# Minibinder design against ATP synthase subunit delta

The target is ATP synthase subunit delta from a SAR202 cluster bacterium.

Target sequence: MAGRSLPSAKRYAQAAFDIAQASDSMQKWDEQLSMLAQASGVPEFALLMQAPEINPEERSKALESVLPSLSDGTRNLLMLIAKRGAVKVLPQVYSRFQELSDAAQGVVRVQVTSAIDLTDADQKRITEQLATSLGKEVRITTAVKPELLGGLVIRVGDRVIDGSAQQRLQALKGTLARGIV

Starting binder sequence: SKVTLLAQIISKLFKKVIEKKAKTISEEKFRTAFRKKVIIILRILKGEIDPEEAIDEILEIIKDLFKDNPDDYKEIDKEYNKEKLIKLLKSL

Predicted structure:
């Protein structure tokens, strides 16, 4: 055991994805993993699942009490992760599962950061513009970053399109410093 | 076994809570209720609280969770009030 590293979140997510795809249960697994990721954000849940003084039978029954809607498959995955002391990686497991699911459906994930909250209409318009530009279905997530001063930062995978006022000001400063104007 | 008996009762109760969940109850309220439930279970496992005291605390969590949804709470309380839960605990 001393020479073994903990399995990565990617391996857990791949296992869940393979099961979900083979059994046509992607939505169910998404809901179950989302629930586990949220539960893992509660420190006392990690203690319940990983504390050595709790025997496996008691842990199993306690788990039924706190998360009664868990499916057998998701429960088995959670117990495996907990045995490895890796409950806190569940958010990364869920995030990776979502990437695999979206890729299998041809959906492109896009993060849009703005200075103020985007309205639902703004989000719809941006989604449609990106879908047209990329030729694929797009799912956006939004974040607010007031220091942008205006405009948008759009992240698609590793690519970043920075249309913020902050980025434009920096480009202008660089031009003036070189004496190009 | 004490954990087993209480787990059966809590499981039945929270399956009903999930069935009656109103979409307007915030995610933060559910997370807070979940944390409180986990703490109660840890106290039971440590022998710090007995099952009847645990039932009182669990029912307070549910009352708080549904305070803006009184009709849903009434449905849960009708089937899973303290008297019925204690009776169920003693029958197991």
């Amino acid at each position: 055991m001393a020479g073994r590293s903990l399995p990565s979140a990617k391996r857990y997510a791949q296992a869940a994805f393979d099961i979900a795809q083979a059994s046509d249960s992607m939505q169910k697994w998404d809901e179950q993993l989302s629930m586990l990721a949220q539960a893992s954000g509660v420190p006392e849940f990690a203690l319940l699942m990983q504390a050595p003084e709790i025997n496996p039978e008691e842990r199993s029954k306690a788990l039924e009490s706190v998360l009664p809607s868990l499916s057998d498959g998701t429960r088995n995955l959670l117990m495996l992760i907990a045995k490895r002391g890796a409950v806190k990686v569940l958010p990364q497991v869920y995030s990776r599962f979502q990437e695999l699911s979206d890729a299998a459906q041809g959906v492109v994930r896009v993060q849009v950061t703005s200075a103020i909250d985007l309205t639902d209409a703004d989000q719809k318009r941006i989604t449609e513009q990106l879908a047209t530009s990329l030729g694929k279905e797009v799912r956006i997530t939004t974040a607010v970053k007031p220091e942008l001063l205006g405009g948008l930062v759009i992240r698609v995978g590793d690519r970043v399109i920075d249309g913020s006022a902050q980025q434009r000001l920096q480009a202008l400063k660089g031009t003036l410093a070189r004496g190009i104007v | 076994s004490k954990v087993t008996l209480l787990a059966q009762i809590i499981s039945k109760l929270f399956k009903k809570v999930i069935e009656k969940k109103a979409k307007t109850i915030s995610e933060e309220k559910f997370r807070t209720a979940f944390r409180k439930k986990v703490i109660i279970i840890l106290r039971i496992l440590k022998g710090e609280i007995d099952p009847e005291e645990a039932i009182d605390e669990i029912l307070e969590i549910i009352k708080d969770l549904f305070k803006d949804n009184p009709d849903d709470y009434k449905e849960i309380d009708k089937e899973y009030n303290k008297e019925k839960l204690i009776k169920l605990l003693k029958s197991l």

All structures and binding effects described here are computed predictions, not experimental measurements.

## Helix 2 and the target surface from Gln38 to Val66

The first variant carries Arg31Met in binder helix 2, where the arginine only grazes target Gln38 and Val42. It is a better predicted binder than the starting design and becomes the baseline for further changes. Met31 rests against Gln38, suggesting that a flexible, nonpolar side chain settles here more readily than a charged one.

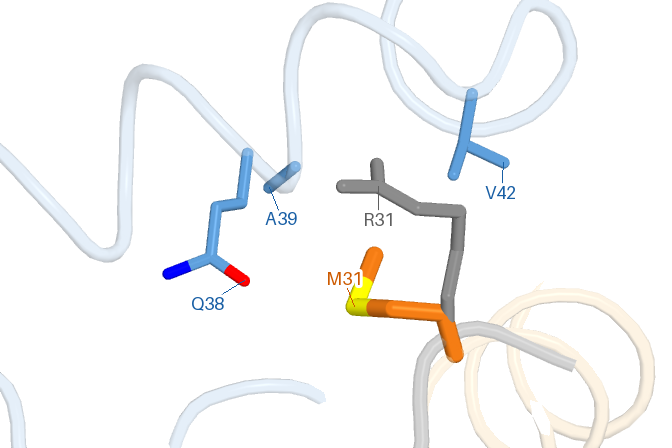
Arg31Met beside target Gln38, Ala39 and Val42, with the old side chain gray, the new one orange and target residues blue. Throughout, dashed lines are the polar contacts of just the one model drawn; some don't hold up in repeat predictions, and the text doesn't count them.

Lys37Val replaces a helix 2 lysine that lies against target Val66. Predicted binding is greatly reduced, so the baseline keeps Lys37. No reliable binding arrangement emerges. Valine may lack the reach of lysine, and its side chain cannot donate a hydrogen bond to the target backbone.

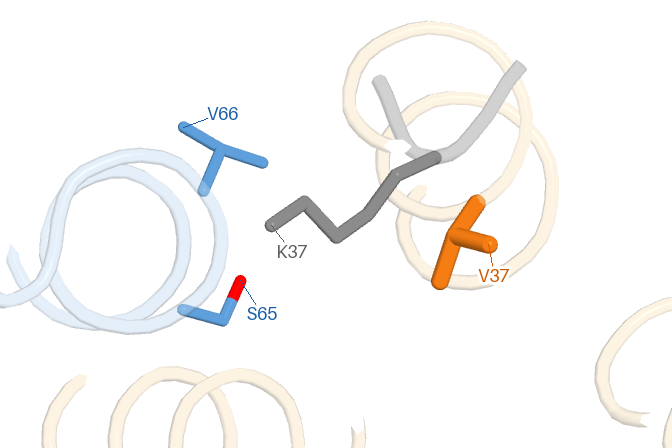
Lys37Val, overlaid on the earlier design's pose, with target Ser65 and Val66.

The next variant combines Glu27Asp and Leu42Gln. Binder Glu27 brushes target Gln38, while Leu42 contacts target Glu44 and Leu48. The pair is predicted to be severely damaging and is discarded. The binder's placement becomes uncertain, perhaps because glutamine offers Leu48 less nonpolar surface, although the effect of Asp27 cannot be separated out.

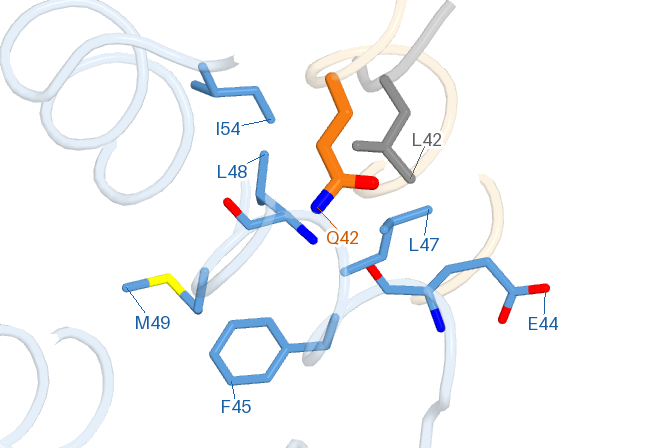
Leu42Gln, superimposed on the earlier pose, among target Glu44, Phe45, Leu47, Leu48, Met49 and Ile54.

## The two helices around target Ser65 and Pro68

Phe14Asn changes a helix 1 residue with no consistent target contact. It comes with Leu42Arg, which replaces the same leucine beside target Glu44 and Leu48. The modelled interaction gets stronger, and both replacements enter the baseline.

Asn14 hydrogen-bonds to the backbone of target Ser65 and touches Pro68. Arg42 keeps the leucine's partners and adds Leu47. Elsewhere, binder Ser11 meets Ser65, while Lys37 draws back from Val66. The asparagine amide suits exposed backbone, and arginine combines a hydrocarbon stem with a positive tip suited to an acidic neighborhood. Either could account for the gain.

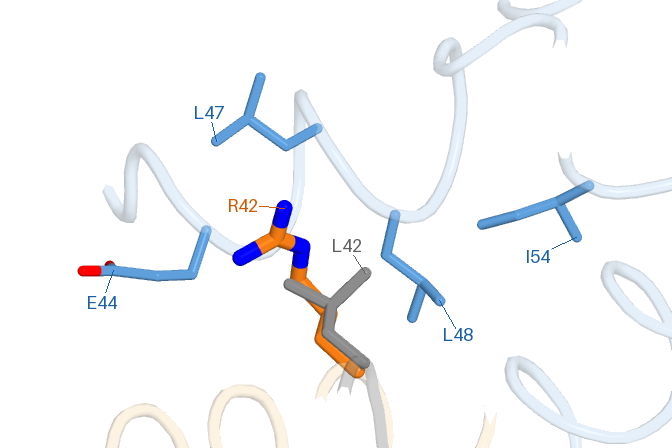
Leu42Arg with target Glu44, Leu47, Leu48 and Ile54.

Lys37Leu alters a binder lysine that now makes only glancing contact with target Val66. This variant is a much poorer predicted binder and is set aside. It has no dependable bound position. So faint a contact does not explain the loss, but the failure of both valine and leucine suggests that lysine's length or charge matters.

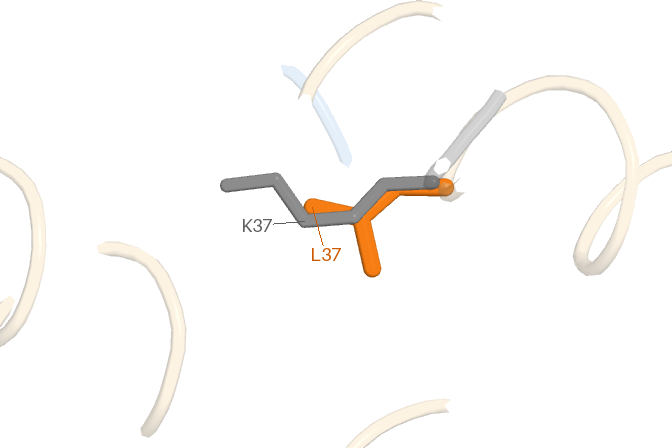
Lys37Leu, with no target residue near enough to be drawn.

Lys21Phe, Phe34Ile and Val38Ser are tested together. Lys21, in helix 1, has no regular partner on the target. In helix 2, Phe34 lies among target Ala39, Val42, Phe45, Val66 and Leu67, and Val38 meets Glu44, Phe45, Leu48 and Val66. Predicted binding is improved, making this the new baseline.

Phe21 also stays clear of the target. Ile34 retains the hydrophobic patch apart from Ala39, and Ser38 keeps Glu44 and Leu48. Binder Phe30 gains target Met35 and Leu67, and Ser1 hydrogen-bonds to Glu58, while binder Thr4 and Ser11 lose Lys61 and Glu64, respectively. The smaller side chains may let helix 2 settle differently, but no individual replacement can be credited.

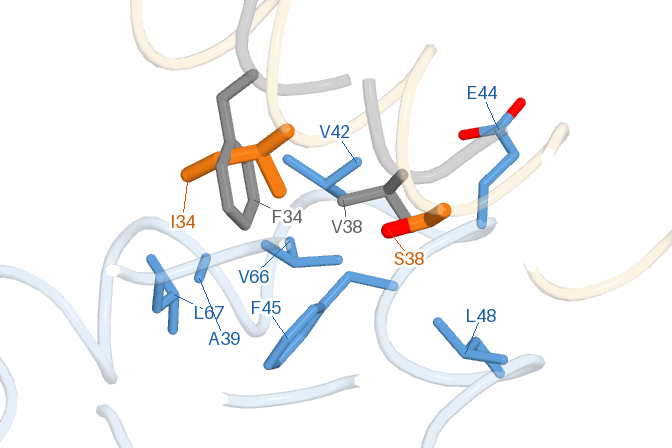
Phe34Ile and Val38Ser with target Ala39, Val42, Glu44, Phe45, Leu48, Val66 and Leu67.

## Helix 1 along target Lys61 to Pro68

Ser11Tyr enlarges a helix 1 residue that lightly touches target Ser65. The modelled interaction gets much weaker, and the baseline retains serine. Tyr11 reaches target Pro68, binder Thr4 and Leu45 regain Lys61 and Glu58, and Lys37 hydrogen-bonds to the backbone of Val66. These added contacts do not explain the result, though the bulky ring may disturb how the helix sits.

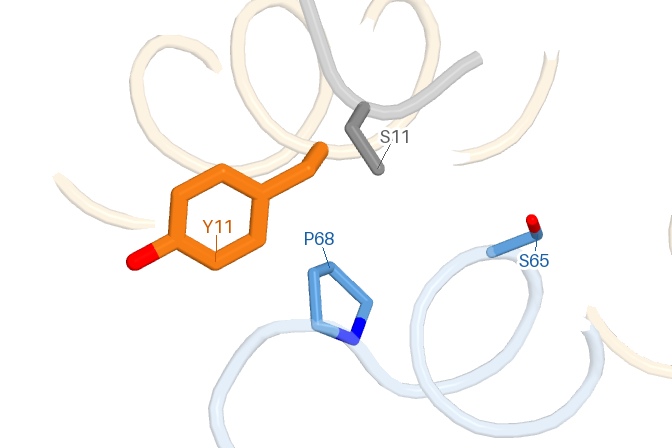
Ser11Tyr beside target Ser65 and Pro68.

Another variant joins Ala7Leu to Ser11Tyr and Lys37Leu. In the baseline, binder Ala7 contacts target Lys61, Ser11 skims Ser65, and Lys37 touches Val66 while hydrogen-bonding to the Ser65 backbone. Predicted binding is sharply reduced, and the combination is dropped. The model cannot place the binder with confidence. Since Tyr11 and Leu37 are each unfavorable alone, this says little about Leu7.

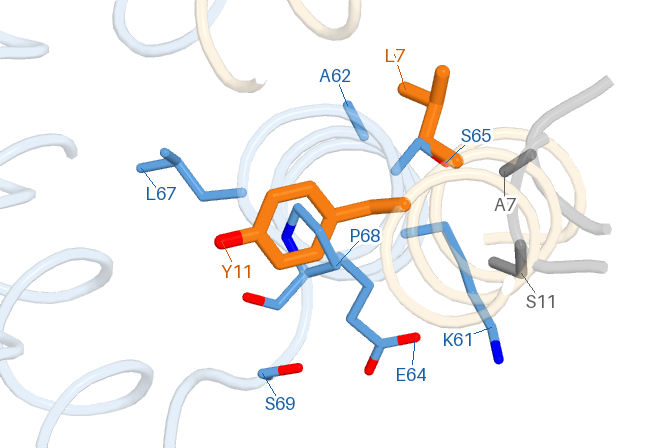
Ala7Leu and Ser11Tyr, laid over the earlier pose, with target Lys61, Ala62, Glu64, Ser65, Leu67, Pro68 and Ser69.

Asn14Phe restores the original binder residue in place of the asparagine that bonds to the target Ser65 backbone and touches Pro68. The reversal is predicted to be highly damaging, so Asn14 stays. No well-defined complex results. A phenyl ring cannot supply the hydrogen bond, which probably anchors this version of the binder, even though earlier versions dock with Phe14.

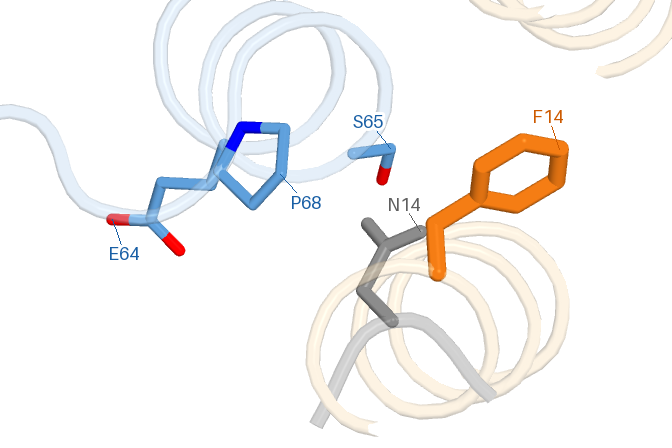
Asn14Phe, placed on the earlier pose, near target Glu64, Ser65 and Pro68.

Ala7Leu appears again, now with Glu27Asn and Ile41Val. Binder Ala7 sits against target Lys61, Glu27 scarcely reaches Gln38, and Ile41 contacts Leu48 and Ala62. The combination is predicted to be advantageous and becomes the baseline.

Leu7 keeps Lys61, and its backbone hydrogen-bonds to target Ser65. Asn27 forms a hydrogen bond with Gln38, a natural pairing of amides. Val41 keeps the isoleucine's partners and adds Val66. Binder Ser11 now meets Glu64, and Asn14 leaves Pro68 to lie against Ser65 and bond to the Leu67 backbone. The Ser1 bond to Glu58 and the Phe30 contact with Leu67 disappear. A closer fit across both helices is plausible, but the contributions cannot be disentangled.

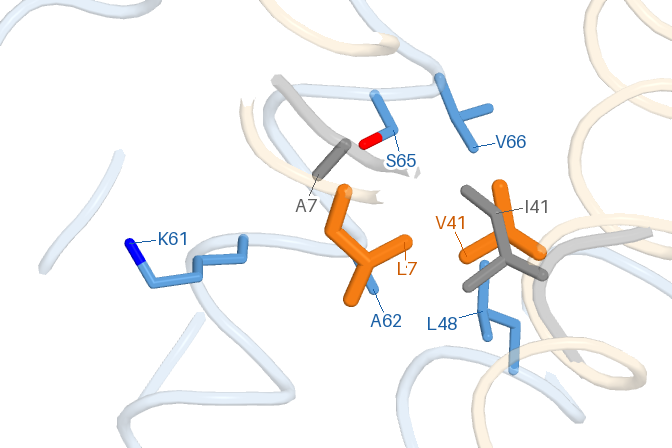
Ile41Val and Ala7Leu with target Leu48, Lys61, Ala62, Ser65 and Val66.

## The Glu64 to Pro68 segment and outlying binder positions

Phe30Lys and Lys37Asp both alter helix 2. Phe30 rests on target Pro68, and Lys37 both touches Val66 and hydrogen-bonds to its backbone. The result is a far poorer predicted binder, which is not kept. Its docking is unresolved. Aspartate cannot donate to a backbone carbonyl, and Lys30 gives up an aromatic surface suited to proline, so either change could be responsible.

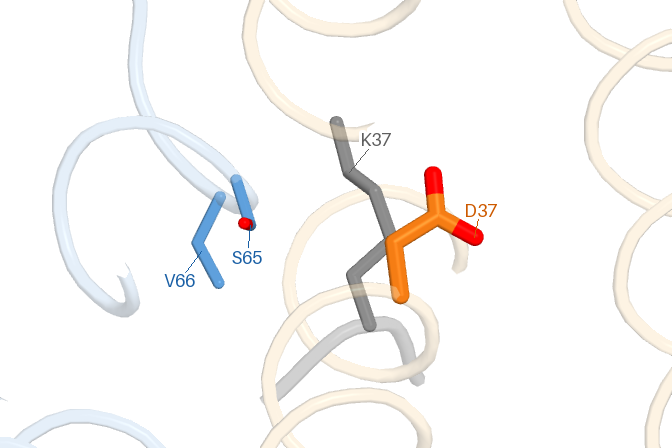
Lys37Asp, superimposed on the earlier pose, with target Ser65 and Val66.

Lys2Glu reverses a charge near the binder's N-terminus, where there is no lasting target contact. It is paired with Ser11Tyr, at the serine now touching target Glu64. Predicted binding falls steeply, and neither replacement is adopted. No trustworthy complex is obtained. The result agrees with the earlier cost of Tyr11, although Glu2 may contribute.

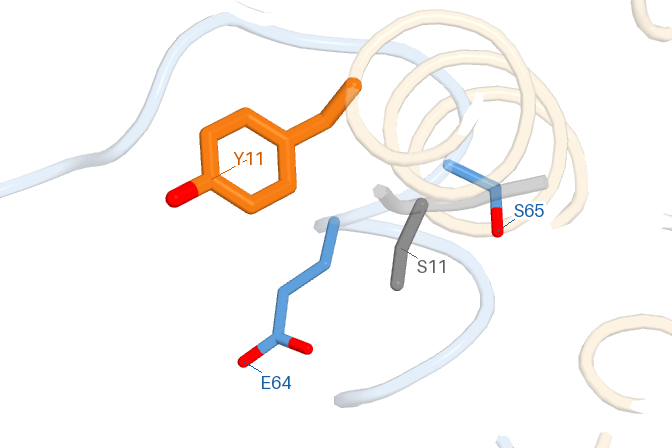
Ser11Tyr, overlaid on the earlier pose, beside target Glu64 and Ser65.

Lys2Glu is then combined with Ile62Val in binder helix 3. Neither original residue consistently touches the target. The modelled interaction becomes far weaker, leaving the baseline as it is. The binding position is uncertain, and direct contacts offer no explanation. Glu2 might be repelled by target Glu53 and Glu58, or Val62 might loosen the binder's own fold.

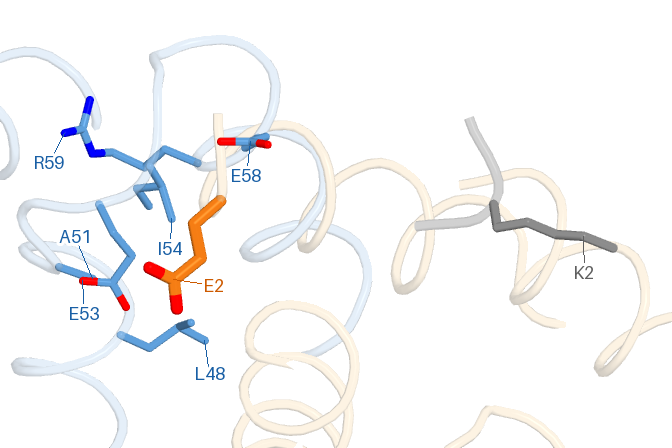
Lys2Glu, laid over the earlier pose, with target Leu48, Ala51, Glu53, Ile54, Glu58 and Arg59.

Lys37Leu returns alongside Phe66Leu. Binder Lys37 touches target Val66 and bonds to its backbone, whereas binder Phe66, in helix 3, has no stable target contact. These replacements are predicted to be very damaging and are rejected. Again no convincing placement is found. Losing the lysine is a likely cause, given its effect alone, and the role of Leu66 remains unknown.

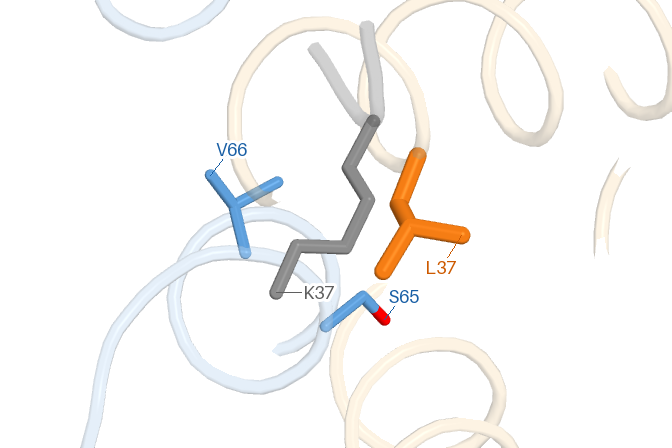
Lys37Leu, placed on the earlier pose, with target Ser65 and Val66.

## Helix 2 at target Glu44, Glu53 and Gln38

Thr4Glu, Ile39Arg and Arg42Trp form the next variant. Binder Thr4 has no persistent contact at this stage, Ile39 touches target Glu44, and Arg42 lies on Leu48 while forming a salt bridge with Glu53. Predicted binding is reduced, so the baseline stands.

Glu4 remains unengaged, Arg39 adds a salt bridge to Glu44, and Trp42 contacts Leu48, Ala51 and Ile54. Binder Ile34 gains target Val42, but Ser38 loses Leu48 and Lys46 loses Glu53. Giving up the charged interactions at Glu53 may outweigh the new contacts, although none of the replacements is isolated.

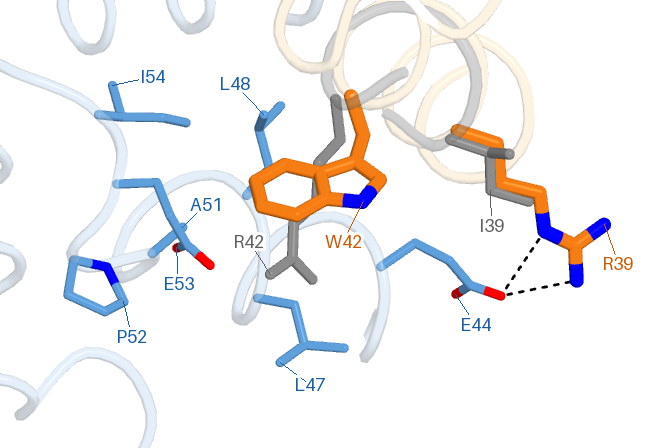
Arg42Trp and Ile39Arg with target Glu44, Leu47, Leu48, Ala51, Pro52, Glu53 and Ile54.

Met31Gln replaces the binder methionine lying against target Gln38. This variant is a much poorer predicted binder, and Met31 is retained. The complex is no longer predicted with confidence. Glutamine is similar in length but polar. Together with the advantage over arginine, this suggests that the site favors nonpolar contact.

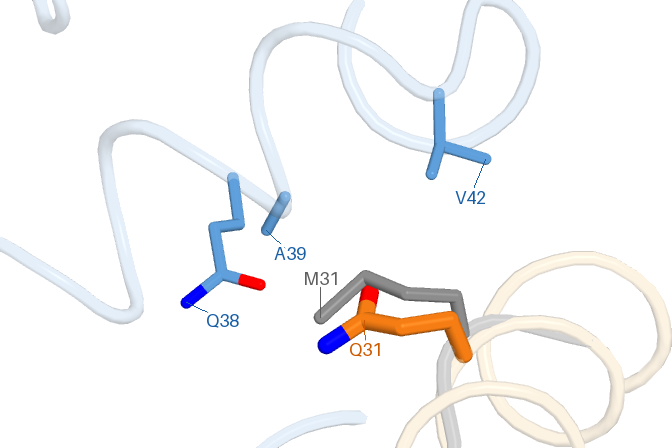
Met31Gln, overlaid on the earlier pose, near target Gln38, Ala39 and Val42.

## The assembled interface

The best design carries Ala7Leu, Phe14Asn, Lys21Phe, Glu27Asn, Arg31Met, Phe34Ile, Val38Ser, Ile41Val and Leu42Arg. It is a far better predicted binder than the starting design, and its interface is modelled with confidence.

Final binder sequence: SKVTLLLQIISKLNKKVIEKFAKTISNEKFMTAIRKKSIIVRRILKGEIDPEEAIDEILEIIKDLFKDNPDDYKEIDKEYNKEKLIKLLKSL

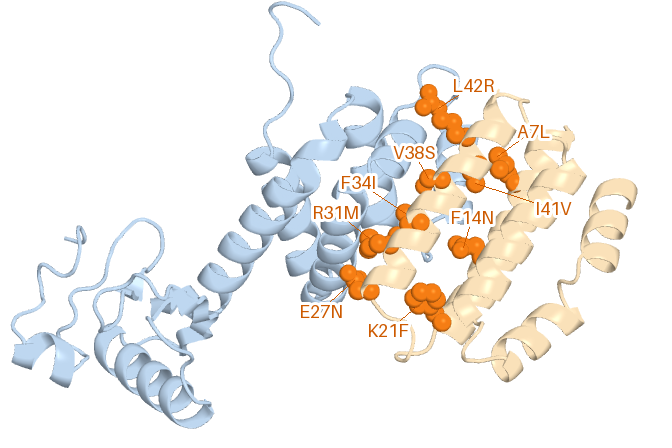
The final complex, with the target pale blue, the binder pale orange and side chains that differ from the start as orange spheres.

The predictions favor a binder whose helix 2 covers the target's hydrophobic surface with moderately sized side chains: Ile34 against Phe45, Val66 and Leu67, Val41 against Leu48, Ala62 and Val66, and Leu45 against Ile54. Small Ser38 fits beside target Glu44 and Leu48, while binder Phe30 rests on Pro68 and Leu7 on Lys61. Several of these residues arrive in combinations, so their individual value is uncertain.

Single replacements give the firmest guidance. They favor nonpolar Met31 against target Gln38, small Ser11 beside Glu64, and the hydrogen-bond donors Asn14 and Lys37 facing the target backbone from Glu64 to Leu67. Combined replacements also support Asn27 opposite Gln38, and Arg42 spanning Leu48 and acidic Glu53.

In the binder, the predictions argue against aromatic rings at positions 11 and 14, a polar residue at 31, and loss of lysine at 37. More tentatively, they disfavor glutamate at position 2 and glutamine or tryptophan at 42.